The target is protein POLLENLESS 3-LIKE 2-like isoform X1 from Macadamia integrifolia; the sequence shown may be one domain of it.

Target sequence: MTHKVPVGDTPYVKAKNVQLMDKDPERAIPLFWAAINAGDRVDSALKDVAIVMKQQNRAEEAIEAIKSLRSRCSDQAQESLDNILLDLYKVPLFSFLF

Starting design, an antibody Fv with residues numbered sequentially along each chain: VH: QVQLQQSGAELVKPGASVKLSCKASGYTFTSHYMYWVKQRPGQGLEWIGEIDPEDGDTNFNEKFKSKATLTVDKSSSTAYMQLSSLTSEDSAVYYCTRAIFFDYWGQGTLVTVSA VL: DIQMTQSPASLSVSVGETVTITCRASENIFYGFAWYQQKQGKSPQLLVYARGILEDGVPSRFSGSGSGTQYSLKINSLQSEDFGSYYCQHAGRGGTTFGGGTKLEIK

Predicted complex (target, then binder):
């Protein structure tokens, strides 16, 4: 099974390796936050935080993460983040049951 | 290796203007907003404003909107803050800092406004 | 405009004690939240960001927690180098706001 992880030794690449190669989303989340603050693919890193949180059944936290920094992202990324928000708002029942 | 190097201390008279500089190195200058923070002696931290070095867009604390002007020079990776119509209330240390969570700070520039 | 109410304003403690500094926001601030330390005569330094992530090089005796409008910085087993001032910060829509600060002094 081949994973597409960006090449390099930057904070974002480190986070992607932990997410995809180590398959450890809990460790990946703080590494994505570090990438965001390092200016390393901020748009992608914020999307990835939200996606990983959603996959961990943490939809409310994913919503909070997007809302925290959406305005710092590009216009195109804001549109993508808004689509992720719409999806997150459609699945509140699973968060409730678990 | 990220470094924010600020200009030296200023001693100025009331009514004058001063322009402070903050030279960035060790990172891509346009990848992070630059922020300016005021601290009067023995007081807390006060956000003045921010600038996007990519396009020069600014956002200010309303308290400082008529006091401070922020600019950048991309070719020298330097941010500037001009303070106008100085009074004794403007005597403070002024910091530049970067990123969403201020991970690197300049050493501060002391501005003293004295008759 | 988000208001940040930080408490206590000052605290006298001994080396080895555990302290908690709190910050209350006027509305939910989510992950746009950080803690800073400022030693006398020095620039502030980032300690904790995005609720509870320690900045590289910050000792593990520091921890941040909170959600919604209530946030805390905990310092376990204080060391002599920990004395100074501490500030909370909100960074988000509408700009940046600092709490009023907490001066941590040796008893």
């Amino acid at each position: 099974m081949t994973h597409k992880v960006p090449v390099g030794d930057t904070p974002y690449v480190k986070a992607k390796n932990v997410q995809l190669m180590d398959k450890d989303p809990e460790r990946a989340i703080p590494l994505f936050w570090a990438a965001i603050n390092a200016g390393d693919r901020v748009d992608s890193a914020l999307k990835d935080v939200a996606i990983v949180m959603k996959q961990q059944n943490r939809a409310e936290e994913a919503i909070e993460a997007i809302k925290s920094l959406r305005s710092r992202c590009s216009d195109q990324a804001q549109e993508s983040l808004d689509n992720i928000l719409l999806d997150l708002y459609k699945v509140p029942l699973f968060s409730f049951l678990f | 290796q990220v470094q924010l190097q600020q200009s030296g201390a200023e001693l100025v008279k009331p009514g004058a203007s001063v322009k402070l500089s903050c030279k960035a190195s060790g990172y891509t200058f346009t990848s992070h907003y630059m922020y300016w923070v005021k601290q009067r002696p023995g007081q807390g931290l006060e956000w003045i404003g921010e600038i996007d070095p990519e396009d020069g867009d600014t956002n200010f604390n309303e308290k400082f909107k008529s006091k401070a002007t922020l600019t950048v020079d991309k070719s020298s990776s330097t941010a500037y803050m001009q303070l106008s119509s100085l009074t004794s209330e403007d005597s403070a240390v002024y910091y530049c800092t970067r990123a969403i969570f201020f991970d690197y700070w300049g050493q501060g520039t002391l501005v003293t406004v004295s008759a | 405009d988000i208001q940040m109410t930080q408490s206590p304003a000052s605290l006298s403690v001994s080396v080895g004690e555990t302290v908690t500094i709190t910050c209350r926001a006027s509305e939910n601030i989510f992950y746009g939240f950080a803690w800073y330390q400022q030693k006398q005569g020095k620039s502030p330094q980032l300690l904790v960001y995005a609720r509870g992530i320690l900045e590289d090089g910050v000792p593990s005796r520091f921890s941040g927690s909170g959600s919604g409008t209530q946030y805390s910085l905990k310092i376990n087993s204080l060391q002599s180098e920990d004395f100074g001032s501490y500030y909370c910060q909100h960074a988000g829509r509408g700009g940046t706001t600092f709490g009023g600060g907490t001066k941590l002094e040796i008893k």

Nobody measured binding here: the structures and the effects described below were all computed by a structure prediction model.

The first mutant carried one swap, light Arg51→Gly, in CDR-L2. The arginine had formed a salt bridge with Glu64, on a helix of the target. The swap was predicted to be beneficial, by a plain margin, and it was carried forward into the working design. Gly51 had no steady contact with the target. Elsewhere, heavy Tyr33 now rested on the target's Arg72 and light Phe30 reached its Glu60 and Glu61, while heavy His32 lost its contacts with Ala38 and Gly39. These changes do not clearly explain the gain; the most that can be inferred is that this salt bridge was dispensable.

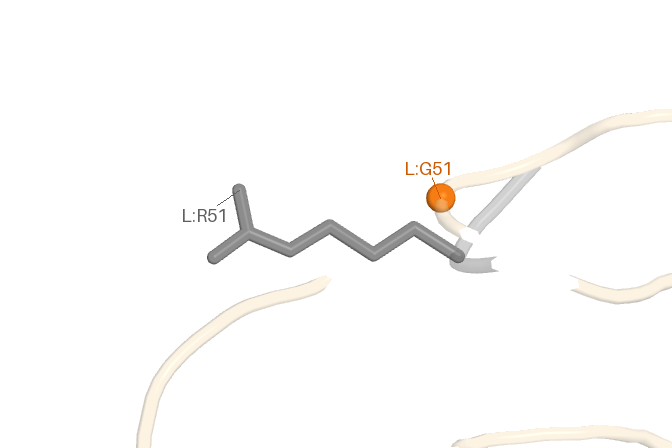
Light Arg51→Gly, with the old side chain gray, the new one orange and the old binder laid onto the new pose; no target residue, which would be blue, lies close enough to be drawn. Dashes in these pictures mark polar contacts in a single prediction; the text goes by what most predictions agree on, which may be fewer bonds.

The next mutant combined three swaps: heavy His32→Asn in CDR-H1, light Gly32→Leu in CDR-L1 and light Ala91→Val in CDR-L3. His32 had used its side chain to hydrogen-bond the backbone of the target's Asn37, whereas Gly32 and Ala91 had made no steady contact. By the model, this mutant was plainly more likely to bind, and all three swaps joined the working design. Leu32 now lay against the target's Trp33, Glu64 and Ala65; Asn32 and Val91 made only light contacts. Light Tyr31 gave up several contacts, but heavy Arg98 gained a side-chain hydrogen bond to the backbone of Asn37. A likely contribution came from Leu32, whose greasy side chain suits the broad hydrophobic face of Trp33, though the three swaps were not separated.

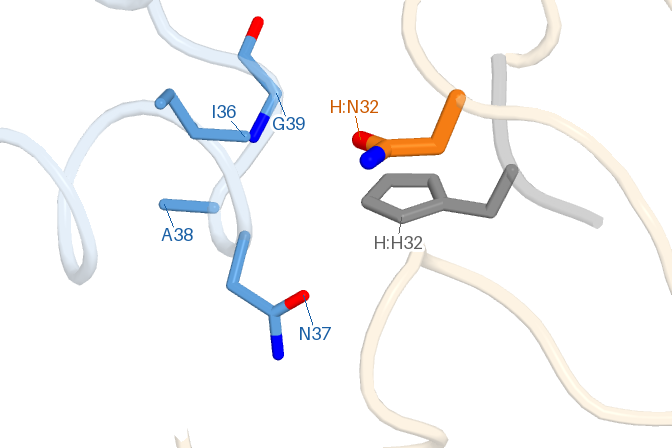
Heavy His32→Asn beside the target's Ile36, Asn37, Ala38 and Gly39.

Heavy Ser31→Tyr, also in CDR-H1, was tried alone. The serine had rested against Gly39, in a loop of the target. The swap was predicted to be neutral, and the working design kept Ser31. Tyr31 touched the same glycine and nothing more. Glycine has no side chain, so it probably offered the larger ring little extra to hold.

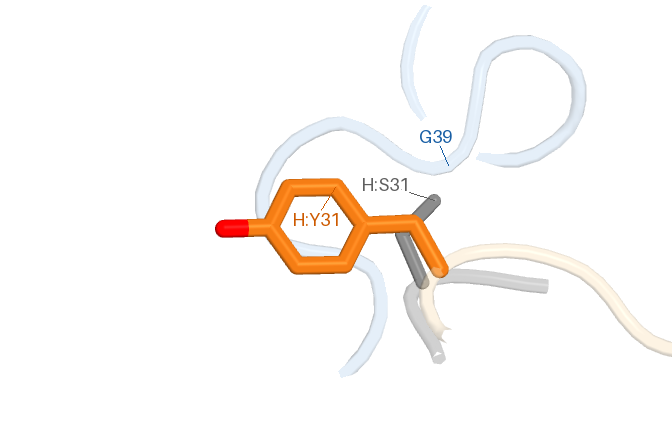
Heavy Ser31→Tyr beside the target's Gly39.

Another mutant joined heavy Tyr33→Asn, heavy Ala99→Arg and light Arg93→Leu. Tyr33 had lain against the target's Arg72 and hydrogen-bonded the backbone of Ser71; Ala99, in CDR-H3, had touched Asn37. Light Arg93, in CDR-L3, had paired with Glu64 and touched Ser68, but it also sat near the like-charged Lys67. This combination was predicted to diminish binding greatly, so none of it was kept. Asn33 only grazed Arg72, and Leu93 only grazed Lys67 and Ser68. Arg99 did gain hydrogen bonds to the backbone of Asn37 and Ala38, while heavy Arg98 lost its own. One plausible factor is that asparagine, small and without a ring, could not replace tyrosine against Arg72, but the swaps came together.

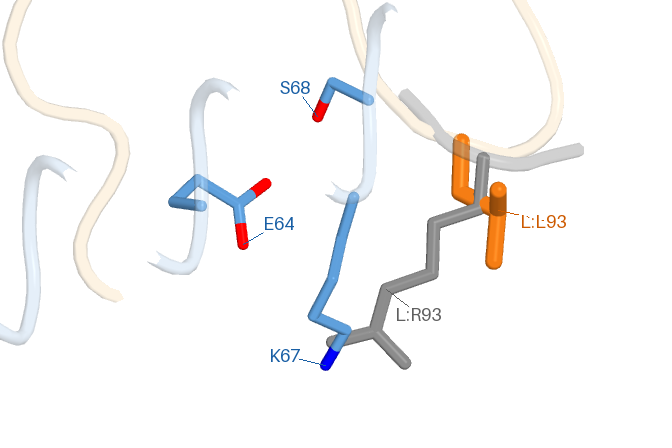
Light Arg93→Leu beside the target's Glu64, Lys67 and Ser68.

Heavy Glu50→Asp, heavy Phe101→Ser and light Arg93→Gly were then combined. Glu50, in CDR-H2, had formed a salt bridge with the target's Arg72. Phe101, in CDR-H3, had lain against Trp33 and Asn37 while its backbone hydrogen-bonded Asn37, and Arg93 had its pairing with Glu64. The predicted effect was strongly negative, and the working design stood. The model could not place this mutant reliably on the target, so no new contacts can be read. Serine's lack of an aromatic ring to set against Trp33 may have contributed, yet no single swap can be blamed.

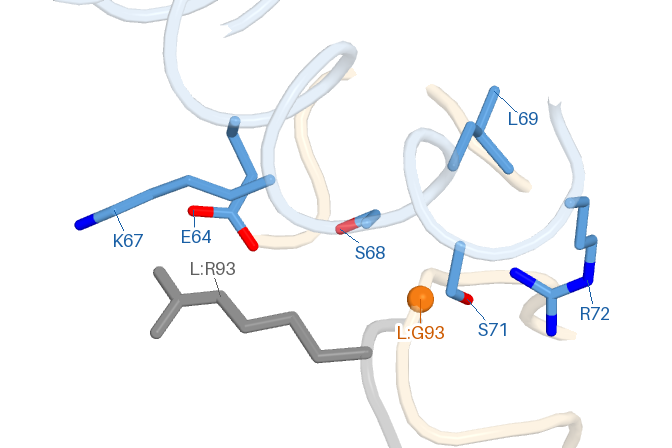
Light Arg93→Gly, with the variant laid onto the earlier design's pose, near the target's Glu64, Lys67, Ser68, Leu69, Ser71 and Arg72.

Light Arg93→Ser came next, by itself. It removed the side chain that had paired with Glu64, touched Lys67 and Ser68, and sat close to the positive charge of Lys67. The model rated the change neutral, and Arg93 stayed. Ser93 still touched Ser68, and light Tyr31 picked up contacts with the target's Trp33 and Met53 and a hydrogen bond to Arg58. Removing the arginine probably gave up an attraction to Glu64 and a repulsion from Lys67 together, which would leave little net change.

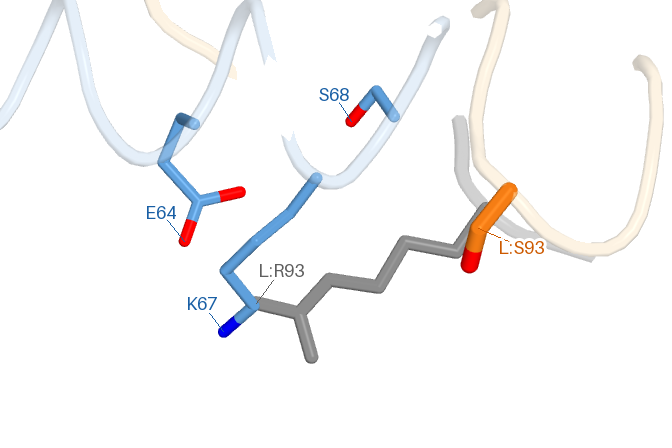
Light Arg93→Ser beside the target's Glu64, Lys67 and Ser68.

The following mutant held heavy Asp103→Tyr, light Tyr49→Leu and light Val91→Leu. Asp103, in CDR-H3, had only brushed Asn37. Tyr49, a framework residue, had lain against the target's Trp33 and Ala34, and Val91 had made slight contacts with Ser68, Leu69 and Arg72. By the model, the mutant was far less likely to bind, and it was set aside. Tyr103 still only brushed Asn37, Leu49 touched Trp33 and Asn37, and Leu91 settled on Leu69. Contacts were lost elsewhere, including that of light Ile53 with Trp33. Leucine is greasy but not aromatic, so the loss of the ring at position 49 may have mattered; the combination leaves this unproven.

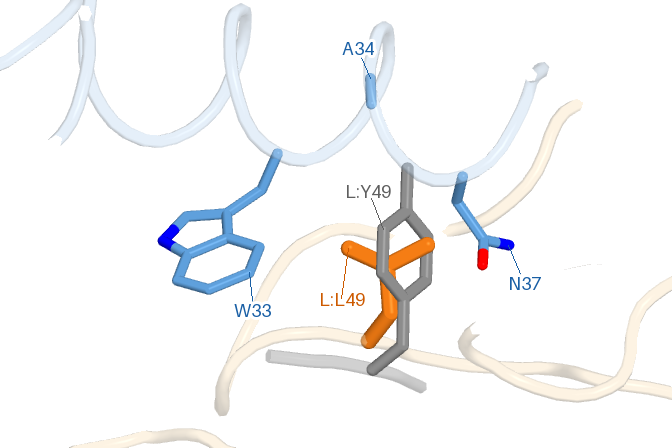
Light Tyr49→Leu beside the target's Trp33, Ala34 and Asn37.

Heavy Arg98→Tyr, heavy Phe101→His and light Gly95→Ser formed another triple mutant. Arg98, in CDR-H3, had hydrogen-bonded the backbone of the target's Asn37 through its side chain. Phe101 had its contacts with Trp33 and Asn37, and Gly95, in CDR-L3, had lightly touched Arg72. The combination was predicted to be highly deleterious and was not adopted. Again the model gave no dependable placement, so the new residues' contacts are unknown. Histidine is more polar than phenylalanine, which may have made it a poorer partner for Trp33, but the other swaps could share the blame.

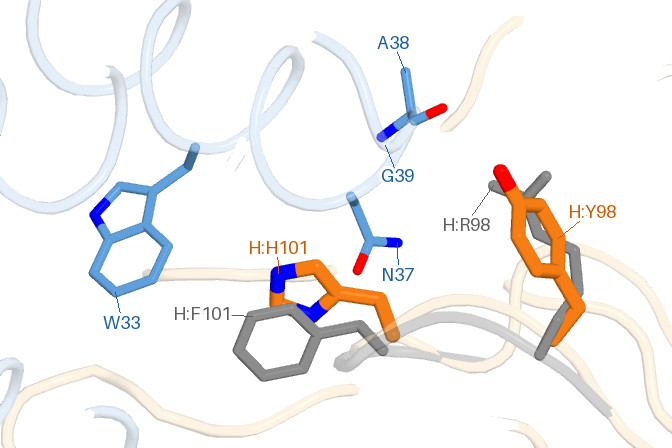
Heavy Arg98→Tyr and Phe101→His, with the variant laid onto the earlier design's pose, near the target's Trp33, Asn37, Ala38 and Gly39.

Heavy Glu50→Trp, heavy Ala99→Thr and light Ala50→Phe were tested together. Glu50 had its salt bridge with Arg72, Ala99 its contact with Asn37, and light Ala50, in CDR-L2, its contact with Trp33. The model expected much weaker binding, and the working design was unchanged. Trp50 made only slight contact with Arg72. Thr99 added a hydrogen bond to Asn37, and Phe50 reached both Trp33 and Met53, while heavy Arg98 lost its hydrogen bond to Asn37. Tryptophan carries no negative charge to pair with Arg72, a likely but not isolated cause of the loss.

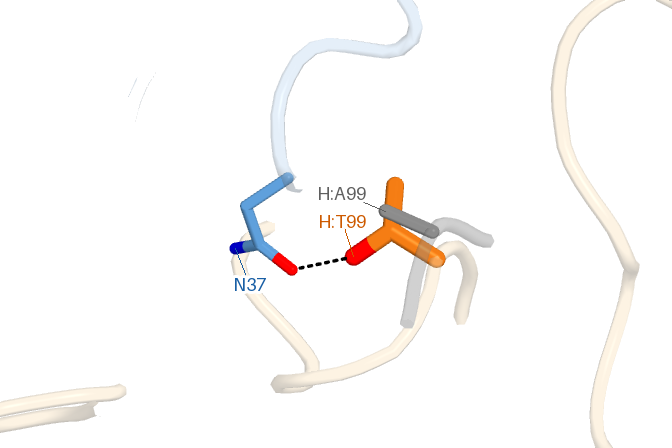
Heavy Ala99→Thr beside the target's Asn37.

Then came a mutant with heavy Tyr33→Trp, heavy Asp57→Lys and light Gly95→Asp. Tyr33 had touched Arg72 and hydrogen-bonded the backbone of Ser71; Asp57, in CDR-H2, had made no steady contact, and Gly95 only a slight one with Arg72. The combination was predicted to boost binding plainly, and all three swaps entered the working design. Trp33 lay against Arg72 and hydrogen-bonded its backbone, while Lys57 just touched Ser71. The backbones of light Asp95 and Gly92 both hydrogen-bonded Arg72, though heavy Tyr35 lost its hydrogen bond there. Tryptophan's larger aromatic surface probably suited the long side chain of Arg72, but its share of the gain was not isolated.

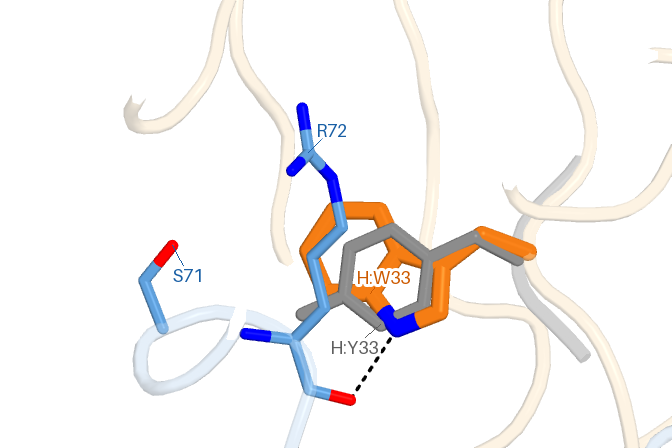
Heavy Tyr33→Trp beside the target's Ser71 and Arg72.

Heavy Ser31→Asp, light Arg93→Ala and light Asp95→Gly were introduced together. Ser31 had touched Gly39, Arg93 had paired with Glu64, and the backbone of Asp95 had hydrogen-bonded Arg72. The net predicted effect was neutral, and the working design was retained. Asp31 still touched Gly39, while Ala93 and Gly95 made only faint contacts. Light Gly92 lost its hydrogen bond to Arg72, but heavy Tyr35 regained one. That exchange of partners around Arg72 may have helped to even out the result.

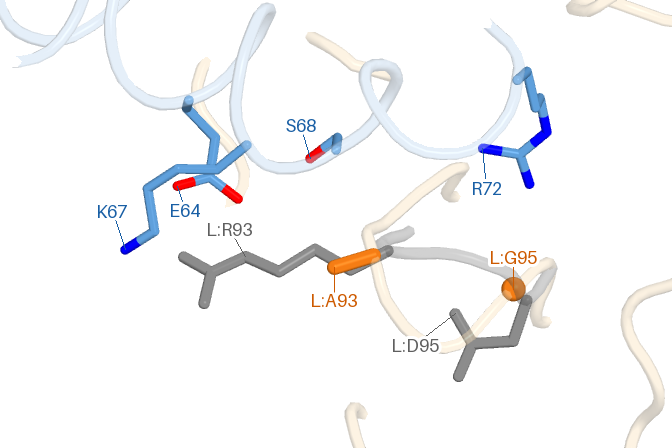
Light Arg93→Ala and Asp95→Gly near the target's Glu64, Lys67, Ser68 and Arg72.

A related mutant kept heavy Ser31→Asp and light Asp95→Gly but added light Tyr31→Ser in CDR-L1. By now light Tyr31 touched only the target's Glu61; Ser31 and Asp95 had the contacts just described. This too was predicted to be neutral, and nothing was carried forward. Light Ser31 had no steady contact, heavy Asp31 kept Gly39, and the same exchange of hydrogen bonds appeared around Arg72. Tyrosine's contact with Glu61 was probably worth little in this setting.

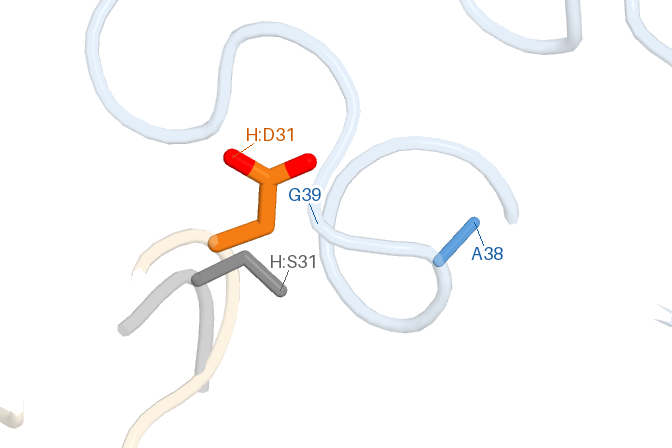
Heavy Ser31→Asp beside the target's Ala38 and Gly39.

Light Arg93→Ala was also made alone, removing the salt bridge with Glu64 and the closeness to Lys67. The model saw no real difference, and Arg93 remained. Ala93 kept a contact with Ser68, and heavy Tyr35 gained a hydrogen bond to Arg72. As with serine, the loss of attraction and repulsion together may explain the balance.

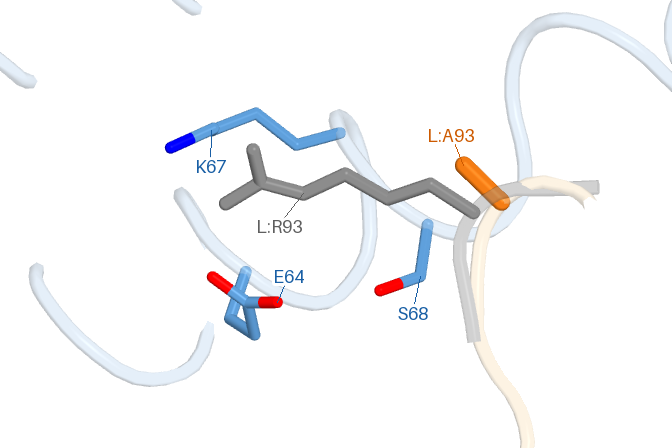
Light Arg93→Ala beside the target's Glu64, Lys67 and Ser68.

The next mutant brought together heavy Phe101→Tyr, light Phe30→Ile and light Tyr31→Phe. Phe101 had lain against Trp33 and Asn37, light Phe30 against Glu60, Glu61 and Glu64, and light Tyr31 against Glu61. The mutant was predicted to bind far less well, and the working design held. Yet Tyr101 and Ile30 kept their predecessors' contacts, and Phe31 added Trp33 and Met53. Light Asp95 lost its hydrogen bond to Arg72, but that had also happened in neutral mutants. The contacts do not explain the drop.

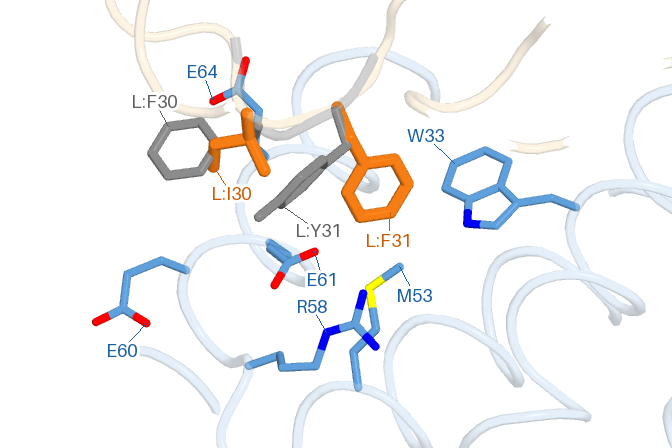
Light Phe30→Ile and Tyr31→Phe near the target's Trp33, Met53, Arg58, Glu60, Glu61 and Glu64.

Light Tyr49→Lys, light Gly92→Ser and light Asp95→Tyr were combined next. Tyr49 had lain against Trp33 and Ala34, and the backbones of Gly92 and Asp95 had each hydrogen-bonded Arg72. The predicted effect was strongly negative, and the swaps were dropped. Lys49 kept Ala34 but lost Trp33, Ser92 barely reached Ser68, and Tyr95 found no steady contact. Heavy Trp33 also lost its hydrogen bond to Arg72. Replacing an aromatic ring with a charged, flexible chain probably suited Trp33 poorly, though the three swaps cannot be separated.

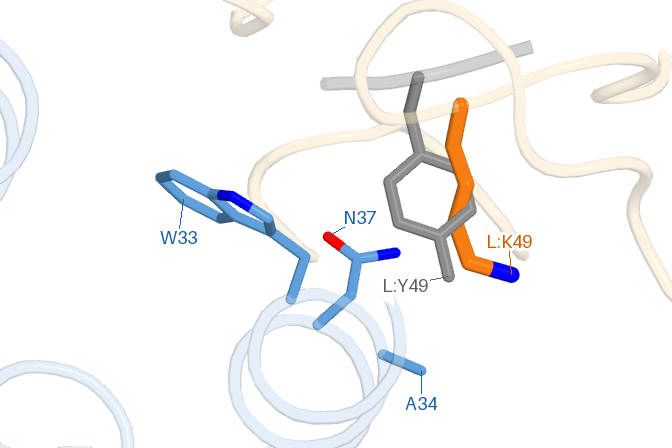
Light Tyr49→Lys beside the target's Trp33, Ala34 and Asn37.

The best design overall was therefore the one formed when heavy Trp33, heavy Lys57 and light Asp95 joined the earlier light Gly51, heavy Asn32, light Leu32 and light Val91. It was predicted to bind far better than the starting design.

Final design: VH: QVQLQQSGAELVKPGASVKLSCKASGYTFTSNWMYWVKQRPGQGLEWIGEIDPEDGKTNFNEKFKSKATLTVDKSSSTAYMQLSSLTSEDSAVYYCTRAIFFDYWGQGTLVTVSA VL: DIQMTQSPASLSVSVGETVTITCRASENIFYLFAWYQQKQGKSPQLLVYAGGILEDGVPSRFSGSGSGTQYSLKINSLQSEDFGSYYCQHVGRGDTTFGGGTKLEIK

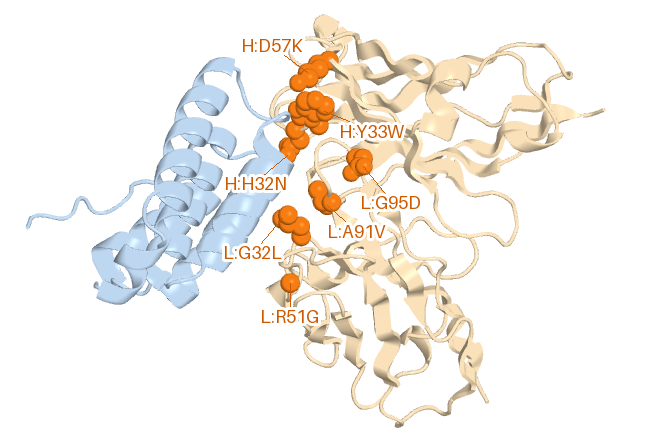
The whole final complex, with the target pale blue, the binder pale orange and the side chains that differ from the start shown as orange spheres.

For this target, the predictions favor a binder that covers Trp33 with greasy and aromatic side chains, holds Asn37 through the heavy chain and surrounds Arg72. Against Trp33, that means heavy Phe101 and light Tyr49, Leu32, Ala50 and Ile53. Every mutant that changed heavy 101 or light 49 fell sharply, though always alongside other swaps, so keeping both is the cautious choice. At Asn37, the final design used the side chains of heavy Asn32 and Arg98 and the backbones of Ile100 and Phe101. Heavy Ala99 is best left small, since arginine and threonine there appeared only in much weaker mutants.

Around Arg72, the predictions favor a large aromatic residue at heavy 33 and glutamate at heavy 50; asparagine at 33, and aspartate or tryptophan at 50, came only with large losses, never tested alone. Light Asp95 looks optional, since glycine there was tolerated in two combinations. Heavy 31 accepted serine, tyrosine or aspartate, and light 93 accepted serine or alanine in place of arginine, so neither seems a promising place to seek gains. Light Arg51 is better avoided, the one gain here that came from a single swap. The broader lesson is that an extra salt bridge or hydrogen bond did not guarantee better predicted binding, and that swaps made together need separate tests before any one of them is credited.